Target, a hemerythrin-like domain-containing protein from Pseudomonadota: MANRTQWDPRLGVGNDTLDAQHRDLLAHCNALADCLAETGAEAGKTFRRLFEELMALSREHFAAEEALLAKAGYPDLEAYRHEREEFDYLAADIATTENFDKDELQTFLALWWTGHILGSAKTQRPFLAQPAG

Starting minibinder, 94 residues: MSEEEKREREEIKRKLEELEERLRAKGASRRIKIALRLASYMLDRFGDDPEAARERLAALREFLKDDPSEAKYFDEVDEALEEVYNYFKRARRR

Predicted structure:
């Protein structure tokens, strides 16, 4: 069964760029779930496109997030990098399998990004929250 | 959270890692690895929110049930997932 997470303002880390990226990543995970409800060649093409978009977004997000955390003096950057490496490893492990399992991939991505965002709201907000103005 | 809860969390993560190694040696598939890695990740990321943790553990259980070839390992994995769920229950019911 596919997994979905609805954005909630309480998930924000207080940085507009990162919060927009987190929202977009969850939206992609949810769109992958919608795609799993469809069958046929067009659904397969749509799933692949959404997955590739999500991975491009994830690379952009990791670069932006790490840079901001480093600038803010976030103390756990090494742990952050290890989690990022684990994400890359597991996503690749699933996706490079011939005829990979779309349900497995979507379940992994949805749970991982939900956990990333939930944890980030708790641990990163003291370092990243920006004055609104 | 106390040093006792931190030790308990680390002990559960070690058990998950050991289970993963044992089941891999018996021929368990990637689904088992992914589920156990995600359960360990949840201990780090879902904080003290047992409702959110329970919902995602249900998703992991459904993920495992979708592969009948893994049915013989499901009881061991489910017991481990229940231990993760109970950790979240204990951490919130102080």
């Amino acid at each position: 069964m596919a997994n979905r997470t609805q954005w909630d303002p309480r998930l924000g880390v207080g940085n507009d760029t990162l919060d927009a990226q987190h929202r977009d990543l969850l939206a992609h995970c949810n769109a992958l779930a919608d795609c799993l409800a469809e069958t046929g060649a067009e659904a397969g093409k749509t799933f692949r496109r959404l997955f590739e978009e999500l991975m491009a977004l994830s690379r952009e997000h990791f670069a932006a997030e790490e840079a901001l955390l480093a600038k803010a003096g976030y103390p756990d950057l090494e742990a952050y990098r290890h989690e990022r490496e684990e994400f890359d490893y597991l996503a690749a492990d699933i996706a490079t399998t011939e005829n990979f399992d779309k349900d497995e991939l979507q379940t992994f991505l949805a749970l991982w990004w939900t956990g990333h965002i939930l944890g980030s709201a708790k641990t990163q907000r003291p370092f990243l929250a920006q004055p609104a103005g | 959270m106390s040093e006792e809860e931190k030790r308990e969390r680390e002990e559960i993560k070690r058990k998950l890692e050991e289970l993963e190694e044992r089941l891999r040696a018996k021929g368990a598939s990637r689904r088992i690895k992914i589920a156990l890695r995600l359960a360990s990740y949840m201990l780090d990321r879902f904080g003290d929110d047992p409702e959110a943790a329970r919902e995602r553990l249900a998703a992991l259980r459904e993920f495992l049930k979708d592969d009948p070839s893994e049915a013989k390992y499901f009881d061991e994995v489910d017991e481990a997932l229940e231990e993760v769920y109970n950790y979240f229950k204990r951490a919130r019911r102080r």

The site was largely helical. It combined a hydrophobic patch (target Leu90, Ile94, Phe108, Leu111 and Trp112) with acidic side chains (target Glu83, Glu86, Asp93, Asp101 and Glu104), and the binder met it mainly through helices 2 and 3. Each mutation was made in the best design so far, called the incumbent. All structures and all effects on binding were computed, not measured.

## Mutant 1: L60P

In the L60P variant, the binder's predicted hold on the target was weaker than the starting design's. Binder Leu60, in helix 3, had rested against target Leu111, which proline hardly reached. Proline also lacks the amide hydrogen that a helix uses, so backbone strain may have added to the lost packing.

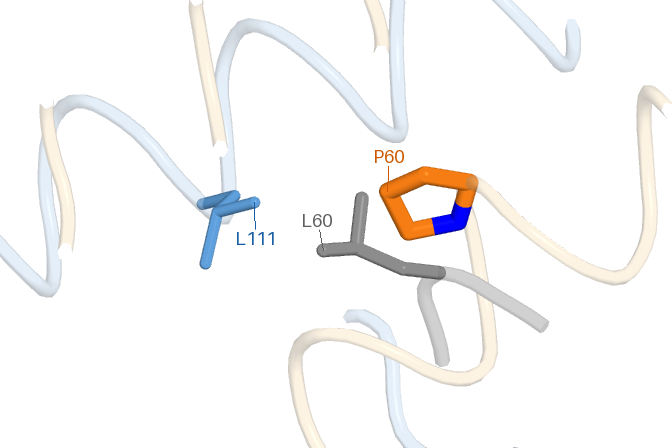
L60P beside target Leu111, with the old side chain in gray, the new one in orange and the target in blue. Each close-up shows one of several predicted models, with close polar atoms joined by dashes; the description keeps to bonds found in a majority of the models.

## Mutant 2: R37V

The R37V mutant was classified as reducing predicted affinity. In helix 2, binder Arg37 had formed a salt bridge with target Glu86 and leaned on Leu90, whereas the short, uncharged valine only grazed them. Binder Lys33 also lost its bonds to target Tyr89 and Asp93, and new contacts from neighbouring residues apparently did not compensate.

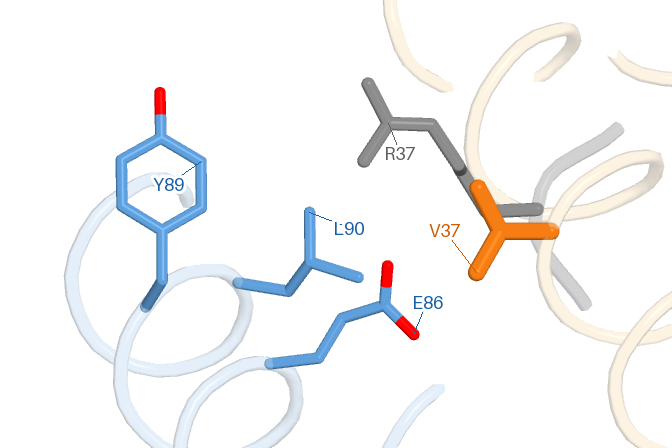
R37V with target Glu86, Tyr89 and Leu90.

## Mutant 3: E62D

The E62D variant seemed, by prediction, to bind about as strongly as the incumbent, which stayed in place. Shortening this acidic side chain in binder helix 3 removed its contact with target Met1. Chain ends are often mobile, so that contact was probably worth little.

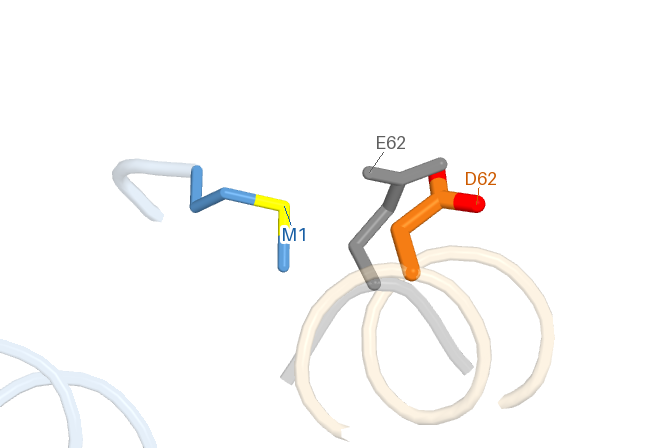
E62D with target Met1.

## Mutant 4: R30Y

The R30Y variant, modelled in complex with the target, was a far weaker binder. Arg30, in binder helix 2, had lain against target Asp93 and Ile94, hydrogen-bonded to Thr97 and formed a salt bridge with Glu104. Tyrosine merely rested on Thr97, suggesting that a neutral ring could not replace a long, charged side chain among these acids.

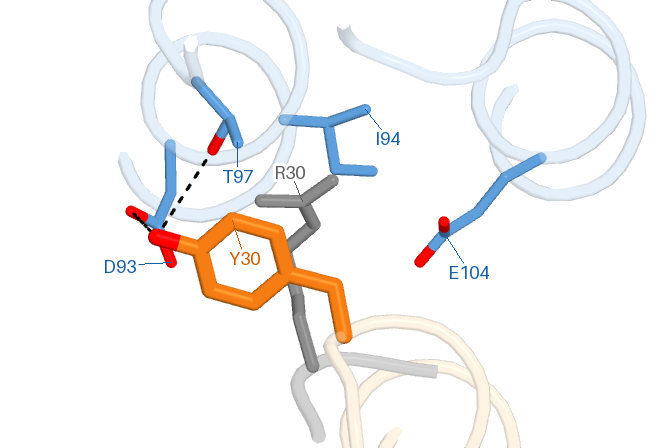
R30Y with target Asp93, Ile94, Thr97 and Glu104.

## Mutant 5: R30K

With R30K, the binder's computed hold was weaker. Lysine kept the hydrogen bond to target Thr97 and bonded to the side chain and backbone of Asp93, but gave up Ile94 and Glu104. Keeping the charge probably made the loss smaller than with tyrosine, while arginine's longer reach and broader tip appeared necessary to span the site.

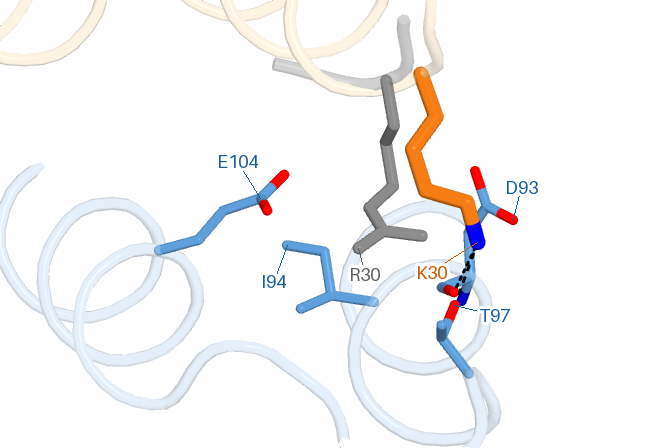
R30K with target Asp93, Ile94, Thr97 and Glu104.

## Mutant 6: L81F

The L81F mutant was predicted to be affinity-enhancing and became the incumbent. Neither leucine nor phenylalanine at this position in binder helix 4 made steady contact with the target.

Elsewhere, binder Arg30 gained a salt bridge to target Asp93, binder Arg31 met target Glu104, and binder Arg45 hydrogen-bonded to target Ser120, while some packing against target Leu90 and Phe108 was lost. The larger ring may have adjusted how the binder's helices sat, but the contacts did not settle the cause.

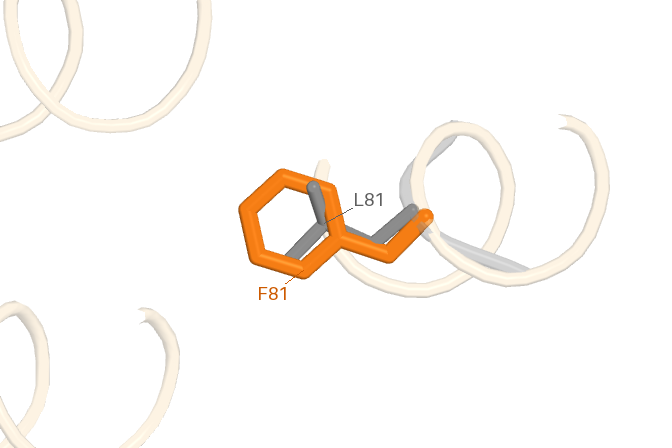
L81F, with the old binder overlaid on the new pose and no target residue near enough to draw.

## Mutant 7: R31Y

In the model, the R31Y variant seemed to bind far less strongly than the new incumbent. Binder Arg31, in helix 2, had paired with target Asp101 and touched Glu104, but tyrosine only brushed Thr97. The pose shifted, and binder Arg30 lost target Ile94 and Glu104. The charge pair had probably helped hold this end of the helix in position.

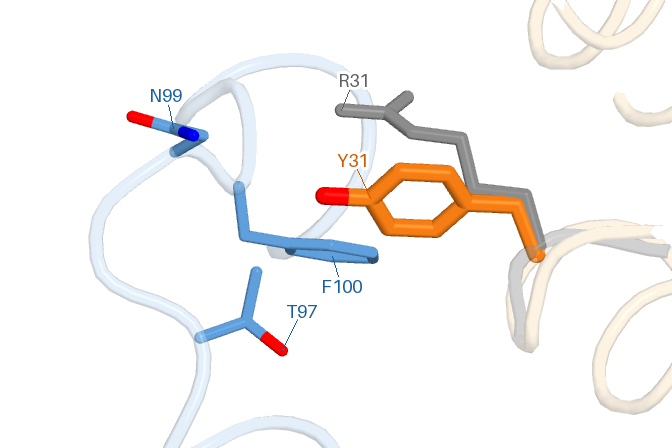
R31Y with target Thr97, Asn99 and Phe100, the old binder overlaid on the new pose.

## Mutant 8: R37V with Phe81

The R37V variant, modelled this time with L81F present, appeared no different from the incumbent as a binder and was not kept. Valine again lost the salt bridge to target Glu86. Now, however, binder Lys33 paired with that glutamate after leaving target Tyr89 and Asp93, and binder Ile34 traded target Ile94 for Leu90. This rearrangement may explain why one mutation fared differently in two backgrounds.

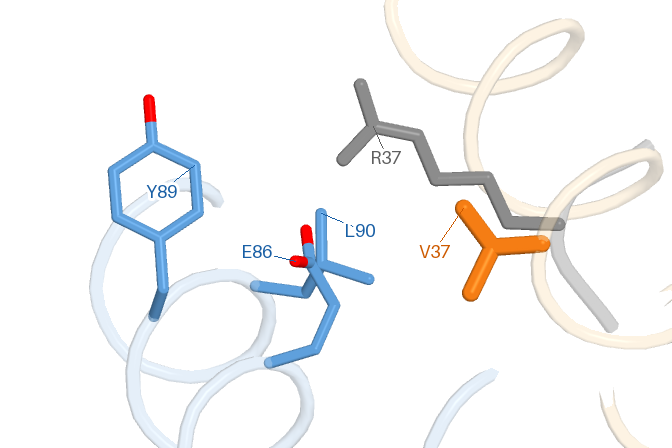
R37V with target Glu86, Tyr89 and Leu90.

## Mutant 9: R56E

In the R56E variant, the predicted hold was essentially unchanged, and the incumbent stayed. Binder Arg56, in helix 3, had hydrogen-bonded to the backbone of target Leu111, while glutamate only skimmed Leu111, Thr114 and Gly115. Tolerance of a charge reversal suggested that positive charge mattered little here.

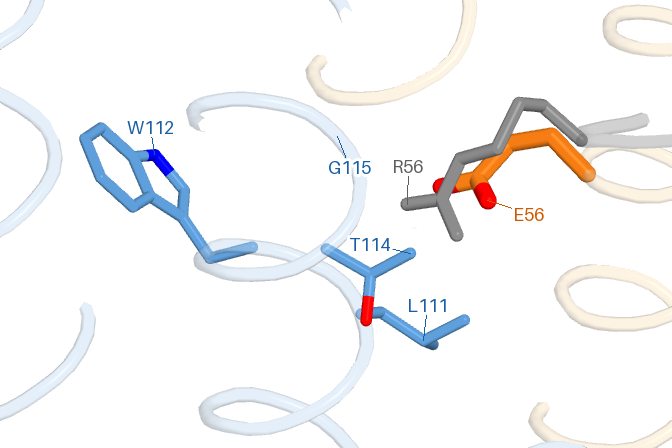
R56E with target Leu111, Trp112, Thr114 and Gly115.

## Mutant 10: R30Y with Phe81

Retried alongside L81F, R30Y was classified as sharply reducing predicted affinity. Tyrosine hydrogen-bonded to target Asp93 and touched Ile94, but the salt bridges to Asp93 and Glu104 and the bond to Thr97 disappeared. Binder Arg31 also lost target Asp101 and Glu104, so the damage appeared to spread through the neighbouring charge pairs.

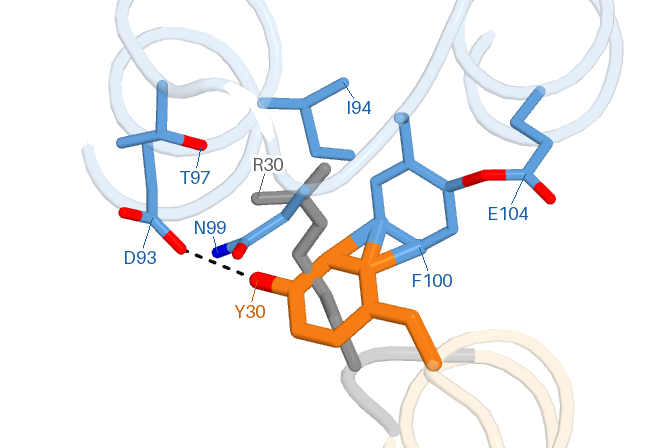
R30Y with target Asp93, Ile94, Thr97, Asn99, Phe100 and Glu104.

## Mutant 11: F63V

The F63V variant was predicted to bind far less strongly than the incumbent. From helix 3, binder Phe63 had covered target Glu104, Thr107 and Leu111. With valine, the binder took a different pose, in which this residue met target Leu111 and Thr114. The broad ring had probably helped seat the helix in a way that a small, branched side chain could not.

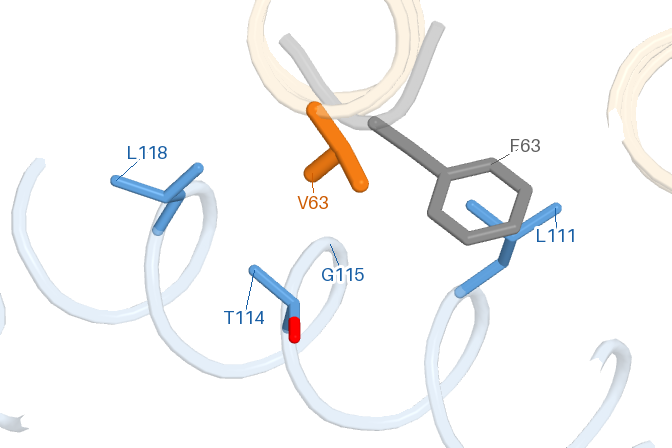
F63V with target Leu111, Thr114, Gly115 and Leu118, the old binder overlaid on the new pose.

## Mutant 12: Y41H

The Y41H variant, modelled on the target, seemed to bind about as well as the incumbent and was not retained. Binder Tyr41, in helix 2, had lain against target Glu83 and Trp112. Histidine kept the Trp112 contact and hydrogen-bonded to target Glu86, plausibly an even exchange.

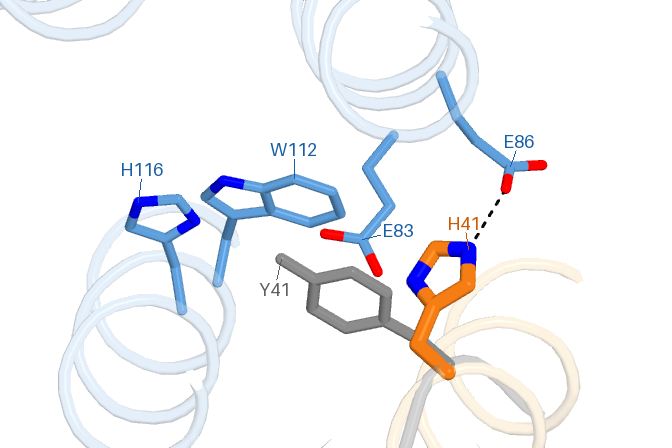
Y41H with target Glu83, Glu86, Trp112 and His116.

## Mutant 13: D44N

With D44N, the computed hold was about the same, so the incumbent remained. Binder Asp44, in helix 2, had sat near the like charge of target Glu83, and asparagine replaced that apparent repulsion with a hydrogen bond. The contacts did not explain why this brought no gain.

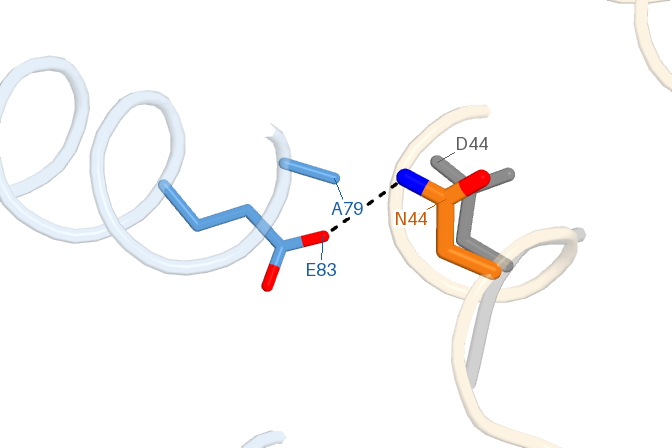
D44N with target Ala79 and Glu83.

## Mutant 14: K33Y

The K33Y mutant was computed to be strongly affinity-reducing. Binder Lys33, in helix 2, had hydrogen-bonded to target Tyr89 and formed a salt bridge with Asp93, whereas tyrosine offered only a hydrogen bond to Asp93. Binder Leu38 and Tyr41 gained contacts, but binder Ile34, Phe46 and Asp49 lost some. Because lysine had switched acidic partners without net cost in mutant 8, its charge may have mattered more than its exact pairing.

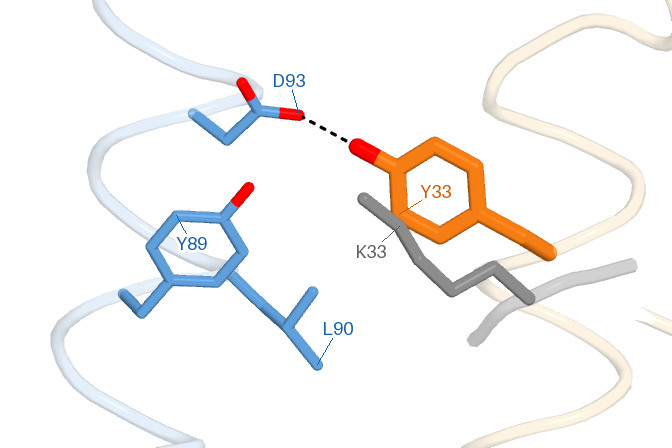
K33Y with target Tyr89, Leu90 and Asp93.

## Mutant 15: R56Y

The R56Y variant seemed, by prediction, to bind more strongly than the incumbent, and replaced it. Tyrosine kept the hydrogen bond to the backbone of target Leu111 and also pressed against that residue. Along binder helix 2, Ile34, Arg37 and Leu38 gained contact with target Glu104, Leu90 and Phe108, respectively, although binder Phe46 lost target Gly119. Since glutamate had been neutral here, the gain probably came from added packing rather than removal of the positive charge.

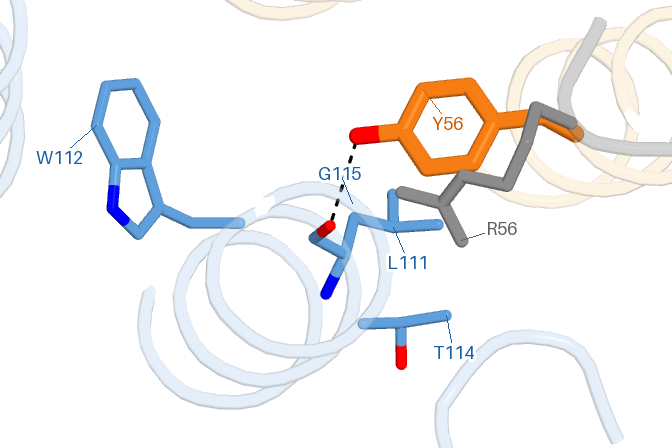
R56Y with target Leu111, Trp112, Thr114 and Gly115.

## Mutant 16: Y41Q

The Y41Q variant, modelled in complex, appeared no different as a binder and was not adopted. In this incumbent, binder Tyr41 had touched target Glu83, Trp112 and Gly115 and bonded to the backbones of Trp112 and His116. Glutamine made only a hydrogen bond to Trp112, which suggested that the ring was dispensable. The helix 2 contacts gained with R56Y also vanished, while binder Tyr56 reached target Gly115, hinting that Tyr56's own packing mattered more than those distant gains.

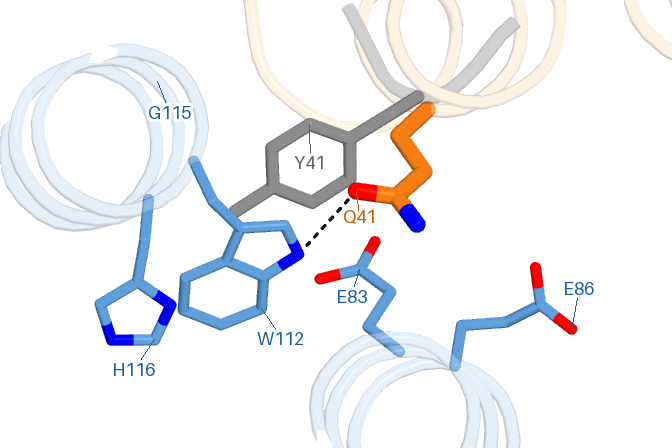
Y41Q with target Glu83, Glu86, Trp112, Gly115 and His116.

## The resulting design

The best design carried L81F and R56Y. It was predicted to bind far better than the starting design, with a confidently modelled interface.

Final sequence: MSEEEKREREEIKRKLEELEERLRAKGASRRIKIALRLASYMLDRFGDDPEAAREYLAALREFLKDDPSEAKYFDEVDEAFEEVYNYFKRARRR

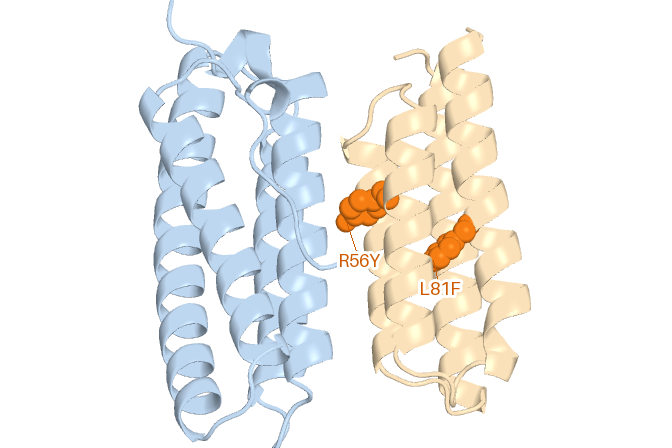
The whole final complex, with the target in pale blue, the binder in pale orange and the L81F and R56Y side chains as orange spheres.

The predictions favored a binder whose helix 2 presented positive charges to the target's acids: Arg30 toward target Asp93 and Glu104, Arg31 toward target Asp101, and Lys33 toward target Asp93. Binder Arg37, facing target Glu86, mattered in one background but not the other. Binder Ile34 and Leu38 covered the hydrophobic patch, and binder Arg45 paired with target Glu83, though none of these was mutated.

They also favored aromatic side chains in binder helix 3, with Tyr56 against target Leu111 and Phe63 against target Glu104 and Thr107, along with binder Phe81 away from the interface. Binder positions 41, 44 and 62 accepted the polar replacements tried, without benefit. The changes to avoid, by these predictions, were tyrosine at binder positions 30, 31 or 33, even the conservative lysine at 30, proline within the helix at 60, and shrinking the ring at 63 to valine.